The binder covers a patch of β-strands and loops on dihydroorotate dehydrogenase from Shewanella, where aromatic side chains lie among charged ones. It is a 93-residue minibinder that meets this surface mainly with its first and third helices.

Target sequence: MNTYGADWPEGAVIEMFGKRYKIAENLGRYGAVTSLEPNDDHFSARFFWEYGSDRAVLISTPNMPDGK

Starting binder: SMSVESLARNIEAMIINLEETVEHELKETPEDKSLKEIKEILESIKKAFAKVMSSEESEEEKREKLRRIRRAVMRVFEELPRVVDRLEEARRQ

Computed backbone of the complex, before any changes:
């Protein structure tokens, strides 16, 4: 099954709505995230990774340091 | 506890994400009963949300109502993936 975003690990950073989020739990088509934005200390939300003609963009994963 | 403004922003972001998902699926399968029902639930959620945000209730009363609205949004997140899975399977056949 080739569901977009379903294999992104816990701790991955994504971008949606011009904001950065960290995946707390990936449930397949959607998941639980926390905000990495400065004013969202207690943000907890769920998002579908694909929604309409748009989709979350994977920024980083916890095991892929920048060449180090 | 979260402020009314923070709760509202979180709820709005989730509603937008859900609406775009549902509307995309409805364009593909316009007569699906489950999608129509979820759309009606989301419209009801938006109406309740707007009423809370425009009310003269106390901050604590608003927070409590927003928490109930967020729980309703979470139930849609639990339900919608099953509908999308079914529709995608049907479209492959």
């Amino acid at each position: 099954m080739n569901t977009y975003g379903a294999d992104w690990p816990e701790g991955a950073v994504i971008e949606m709505f011009g904001k950065r989020y960290k995946i707390a739990e990936n449930l397949g088509r959607y998941g639980a995230v926390t905000s990495l934005e400065p004013n969202d200390d207690h943000f907890s939300a769920r998002f579908f990774w694909e929604y309409g003609s748009d989709r979350a963009v994977l920024i980083s994963t916890p095991n892929m340091p920048d060449g180090k | 506890s979260m402020s009314v403004e923070s709760l509202a922003r979180n709820i709005e972001a989730m509603i937008i994400n859900l609406e775009e998902t549902v509307e995309h699926e409805l364009k593909e399968t316009p007569e699906d009963k489950s999608l129509k029902e979820i759309k009606e639930i989301l419209e009801s959620i938006k109406k309740a949300f707007a009423k809370v945000m425009s009310s003269e209730e106390s901050e604590e009363e608003k927070r409590e109502k927003l928490r109930r609205i967020r729980r309703a949004v979470m139930r849609v997140f639990e339900e919608l993936p099953r509908v999308v899975d079914r529709l995608e399977e049907a479209r492959r056949q």

All structures and binding outcomes here are computed predictions, and none comes from an experiment. Each design adds one mutation to the current lead, the best design so far, and is compared with it.

## Design 1: Glu78 to arginine

The first design has arginine in place of the binder's Glu78, a helix 3 residue that only grazes the target's Tyr30. The predicted effect is strongly negative. Arginine finds no lasting partner, and the binder's Met2 and Arg9 lose their contacts with the target's His42 and Asp40. The reversed charge may sit poorly near the target's Arg46.

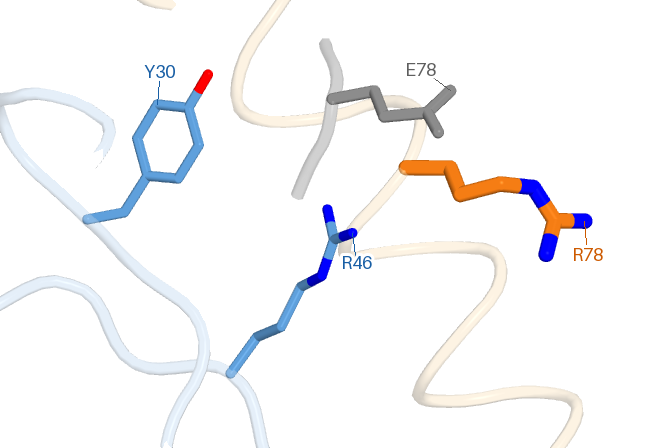
Arginine in place of Glu78 near Tyr30 and Arg46, with the old side chain gray, the new one orange and target residues blue. Only one of the repeated predictions is pictured each time, with dashes for its possible hydrogen bonds; the text follows the consensus of the predictions, so the two can differ.

## Design 2: Ile16 to alanine

Ile16, on the binder's helix 1, rests against the target's Phe17. Alanine in its place has a large negative effect on predicted binding. The contact disappears and the binder shifts, with its Asn10 leaving the target's Phe43 to hydrogen-bond with Tyr21 and the Phe17 backbone. A methyl group is probably too short to brace the helix against the ring.

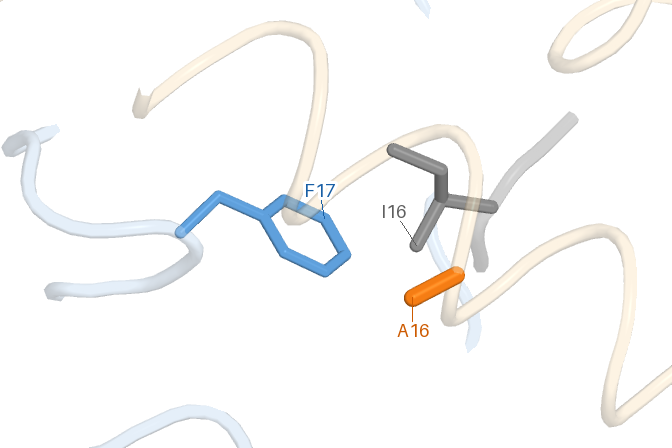
Alanine in place of Ile16, beside the target's Phe17.

## Design 3: Met2 to asparagine

Here asparagine stands in place of Met2, which lies in the binder's opening loop and touches the target's His42. The predicted effect is sharply negative. Asparagine makes no stable contact, and the binder moves, giving up contacts with the target's Gly52 and Tyr30. The shorter side chain may lack the necessary reach.

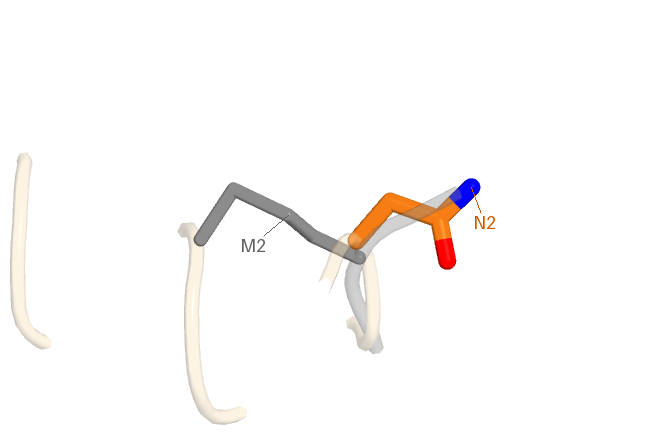
Asparagine in place of Met2, with the old binder superimposed on the new pose and no target residue near enough to draw.

## Design 4: His24 to leucine

The binder's His24, on helix 1, lies against the target's loop residue Gly52. With leucine in its place, the predicted effect is strongly negative. Leucine still touches Gly52, so the contacts do not explain the loss.

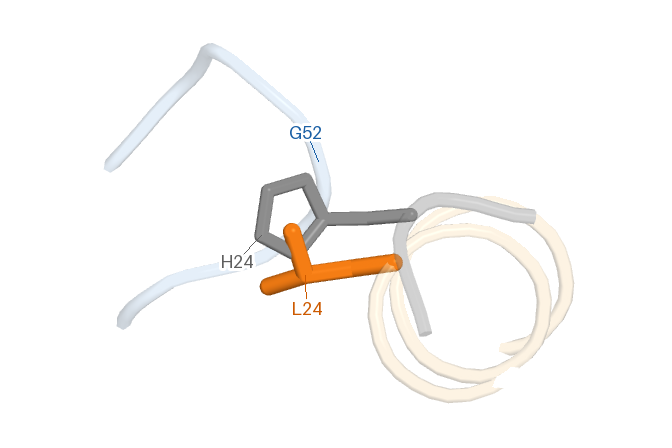
Leucine in place of His24, next to the target's Gly52.

## Design 5: Phe77 to histidine

This mutation puts histidine in place of the binder's Phe77, which nestles from helix 3 among the target's Tyr30, Arg46, Phe47 and Phe48. The predicted effect is negative and large. Histidine loses Tyr30, keeps the others and hydrogen-bonds to the Arg46 backbone. That bond probably cannot repay the cost of burying a smaller, more polar ring among aromatic residues.

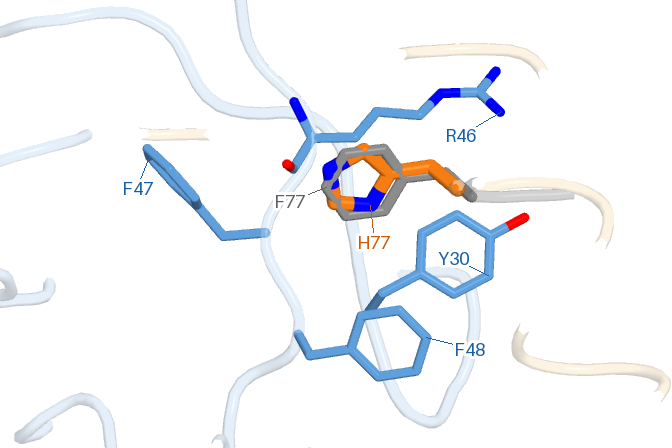
Histidine in place of Phe77, among the target's Tyr30, Arg46, Phe47 and Phe48.

## Design 6: His24 to arginine

Next comes arginine in place of the binder's His24, the neighbor of the target's Gly52. Again the prediction shows a strongly negative effect. Arginine only brushes Gly52, and the binder slides, trading contacts with the target's Asp40, His42 and Phe43 for Phe17 and Lys19. A long, flexible chain may seat this part of the helix less well than a compact ring.

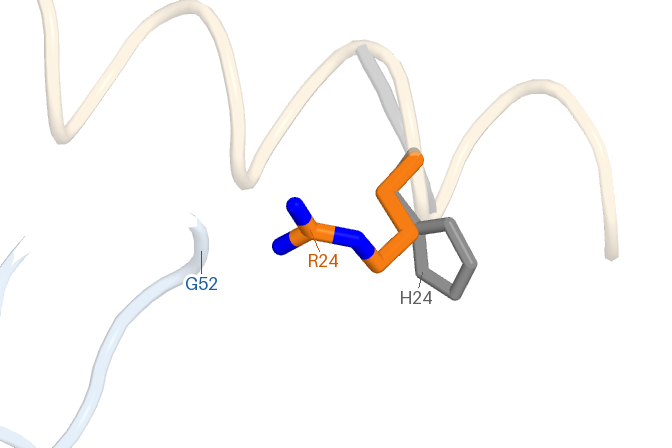
Arginine in place of His24 near the target's Gly52, with the old binder overlaid on the new pose.

## Design 7: Met2 to serine

Serine goes in place of the binder's Met2, which leans on the target's His42. The predicted effect is heavily negative. Serine holds no contact and the binder repositions, forming some new interactions while helix 1 loses the target's Asp40, Phe43 and, at Ala13, Phe47. As with asparagine, short reach is a plausible cause.

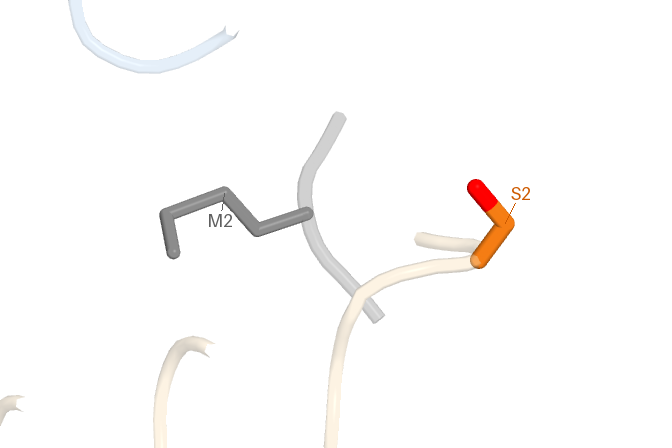
Serine in place of Met2, with the old binder overlaid on the new pose and no target residue within drawing range.

## Design 8: Ala13 to proline

The binder's Ala13 sits in helix 1 against the target's Phe47. Proline in its place has a positive predicted effect, and this design becomes the current lead. Pro13 touches both Phe47 and Phe17 of the target, and the binder's Asn17 now reaches Phe17 too, although peripheral contacts with the target's His42, Tyr30 and Arg29 thin out. Proline usually strains a helix, but here its nonpolar ring seems to fill the space between the phenylalanines well enough to compensate.

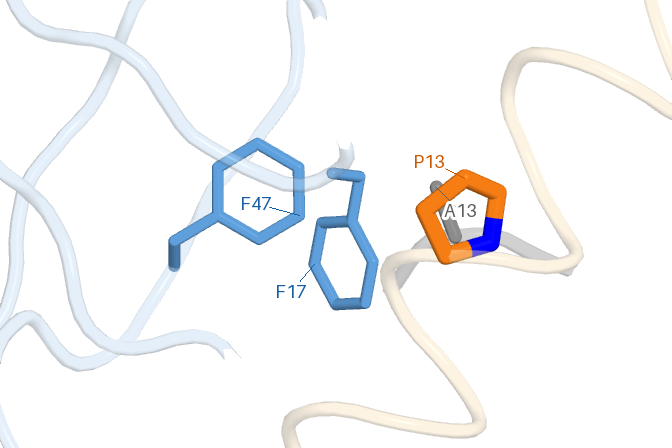
Proline in place of Ala13, with the target's Phe17 and Phe47.

## Design 9: His24 to glutamate

In the current lead, which carries Pro13, His24 touches the target's Tyr51. This design has glutamate in place of His24. The predicted effect is strongly negative, and no reliable binding arrangement emerges. Since nonpolar, basic and acidic replacements all fare badly, histidine's flat ring may be what suits this loop.

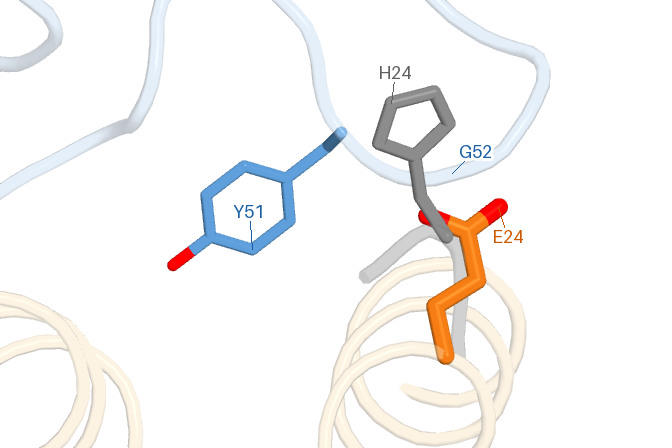
Glutamate in place of His24, with the target's Tyr51 and Gly52.

## Design 10: Asp85 to glutamine

Asp85, on the binder's helix 3, forms a salt bridge with the target's Arg29. With glutamine in its place the predicted effect is neutral, and the current lead stays. Glutamine has no steady partner, but the binder's Glu88 takes up the bridge, suggesting that either acid can serve.

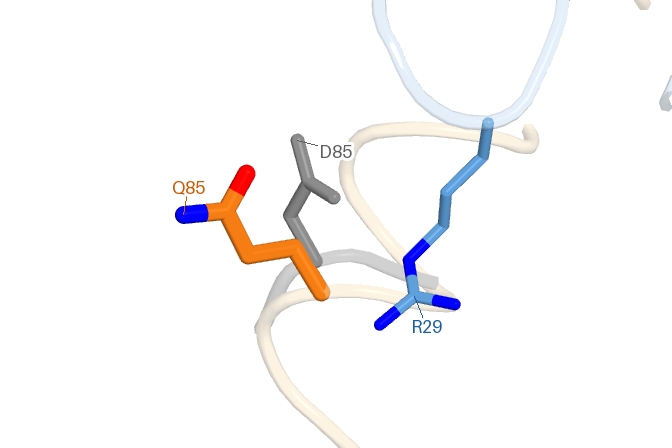
Glutamine in place of Asp85, near the target's Arg29.

## Design 11: Asn17 to isoleucine

The binder's Asn17, midway along helix 1, fits against the target's Phe17, Phe47 and Phe48 and hydrogen-bonds to the Phe48 backbone. Isoleucine in its place has a large negative predicted effect. The complex cannot be modelled with confidence. Despite the aromatic surroundings, a nonpolar side chain probably leaves the backbone group without a needed partner.

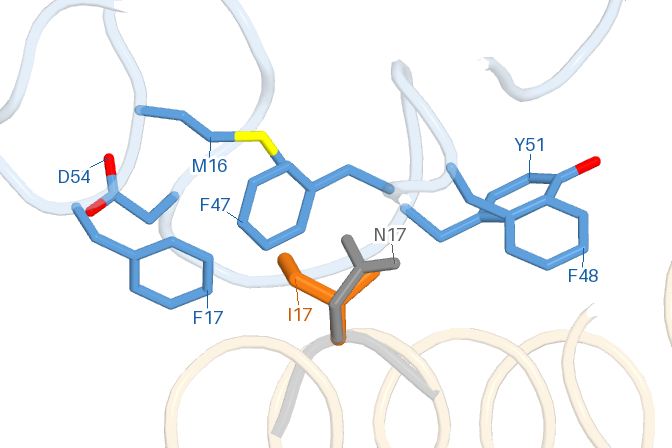
Isoleucine in place of Asn17, overlaid on the earlier pose with the target's Met16, Phe17, Phe47, Phe48, Tyr51 and Asp54.

## Design 12: Phe77 to tryptophan

Now tryptophan is tried in place of the binder's Phe77, which in the current lead contacts the target's Arg46, Phe47 and Phe48. The predicted effect is negligible, so phenylalanine stays. Tryptophan keeps those partners and adds Tyr30. Elsewhere, the binder's Glu88 hydrogen-bonds to the target's Tyr51, while Val84 leaves the target's Arg29. The site appears to accept a large hydrophobic ring without rewarding extra bulk.

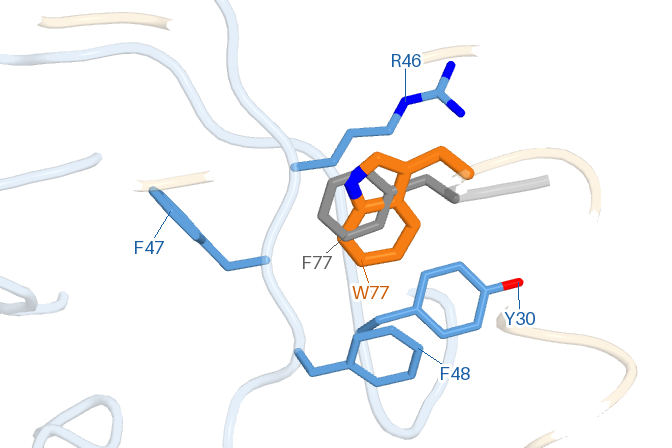
Tryptophan in place of Phe77, among the target's Tyr30, Arg46, Phe47 and Phe48.

## Design 13: Asn17 to histidine

This design has histidine in place of the binder's Asn17, which bonds to the target's Phe48 backbone amid the phenylalanines. The effect on predicted binding is strongly negative, with no dependable placement of the binder. Histidine can form hydrogen bonds, so the position likely demands asparagine's size and geometry as well as polarity.

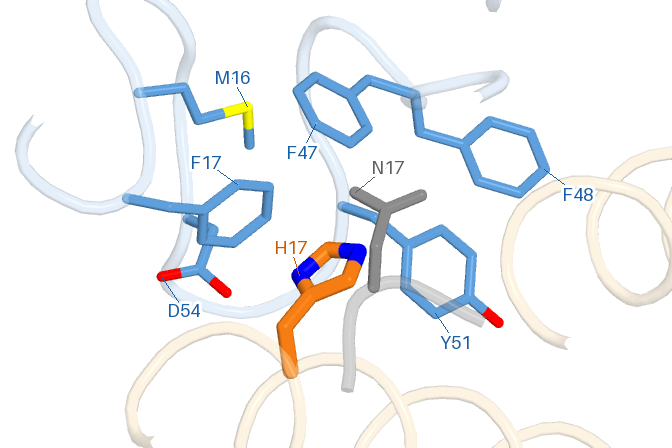
Histidine in place of Asn17, with the target's Met16, Phe17, Phe47, Phe48, Tyr51 and Asp54.

## Design 14: Arg9 to tyrosine

Arg9, on the binder's helix 1, pairs with the target's Asp40 but also lies near its positively charged Lys19. For tyrosine in place of Arg9, the predicted effect is negative. The ring lies against both residues, yet the salt bridge is gone, which apparently outweighs any relief from repulsion.

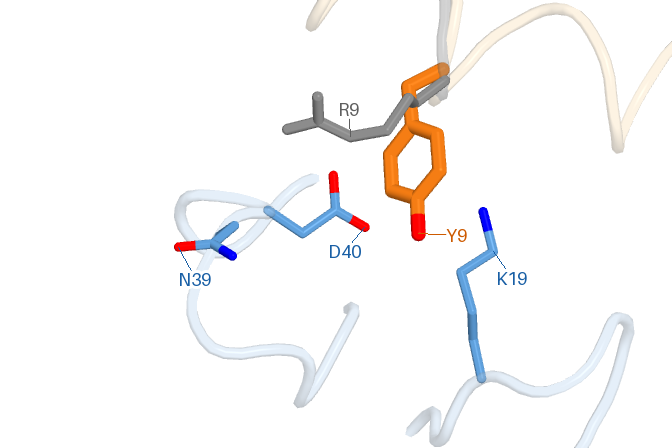
Tyrosine in place of Arg9, near the target's Lys19, Asn39 and Asp40.

## Design 15: Arg70 to tyrosine

The binder's Arg70, on helix 3, hydrogen-bonds to the side chain and backbone of the target's Ser44. Tyrosine in its place gives a positive predicted effect and is carried forward with Pro13. It keeps the backbone bond and settles against the target's Phe43, while the binder's Glu20 gains a backbone hydrogen bond with the target's Gly52. Tyrosine probably suits this spot by combining an aromatic face with a polar tip.

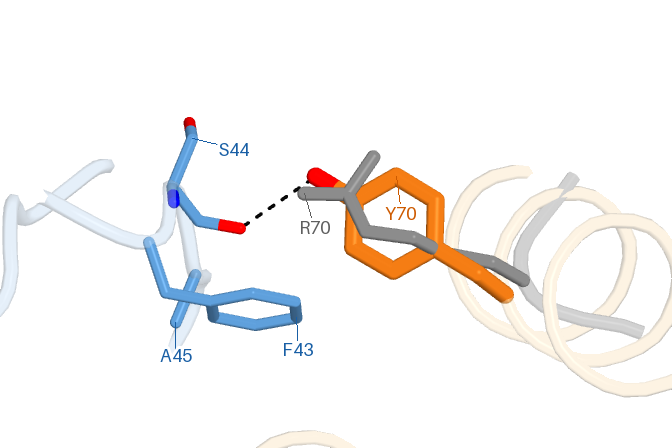
Tyrosine in place of Arg70, with the target's Phe43, Ser44 and Ala45.

## Design 16: Met2 to arginine

Here the mutation is arginine in place of the binder's Met2, which now rests on the target's Phe43. The predicted effect is neutral, and methionine is retained. Arginine touches the target's Asp41 and Phe43 and hydrogen-bonds to the backbones of Asp40 and Asp41. Length may matter more than chemistry here, though the shorter residues were tried on the starting design.

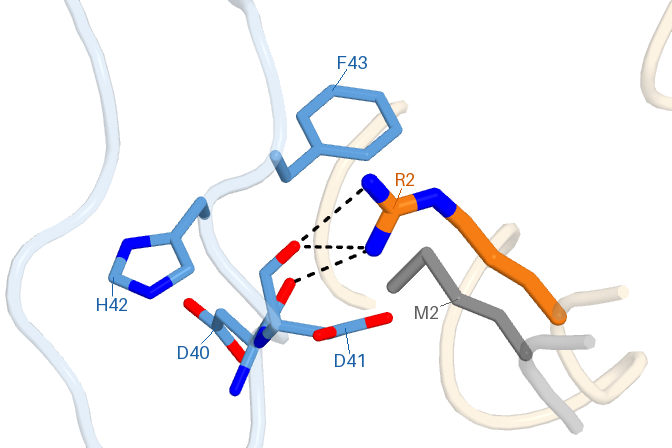
Arginine in place of Met2, with the target's Asp40, Asp41, His42 and Phe43.

## What this target wants

The best design overall carries proline in place of Ala13 and tyrosine in place of Arg70. It is predicted to bind far better than the starting design, through a confidently modelled interface.

Final binder: SMSVESLARNIEPMIINLEETVEHELKETPEDKSLKEIKEILESIKKAFAKVMSSEESEEEKREKLRRIYRAVMRVFEELPRVVDRLEEARRQ

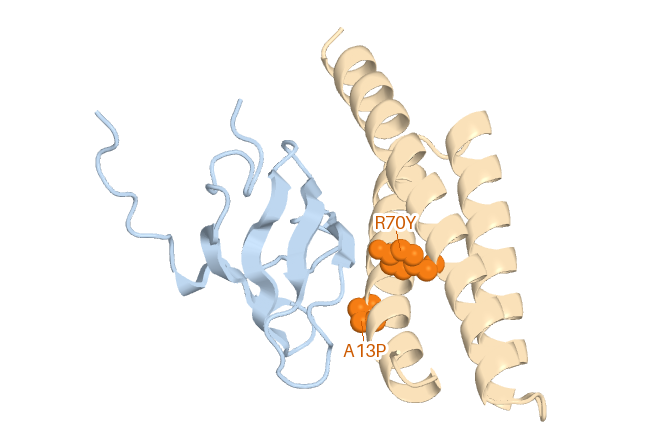
The final complex, with the target pale blue, the binder pale orange and the mutated side chains as orange spheres.

The predictions favor close, largely nonpolar coverage of the target's Phe17, Phe47 and Phe48. On the binder, that means proline at 13, isoleucine's bulk at 16 and phenylalanine or tryptophan at 77, with Met14, Leu18, Leu80 and Pro81 adding contacts that were not tested. They also favor hydrogen bonds to the target's backbone within this packing: asparagine at 17 for Phe48, and tyrosine at 70 for Ser44, where the ring also covers Phe43.

Around the rim, the models prefer histidine at binder position 24, a long side chain at 2, arginine over tyrosine at 9, and glutamate over arginine at 78. Asp85 appears replaceable when Glu88 can reach the target's Arg29. The changes to avoid, on these predictions, are shortening residue 2 or 16, putting a small polar ring at 77, and replacing Asn17 or His24.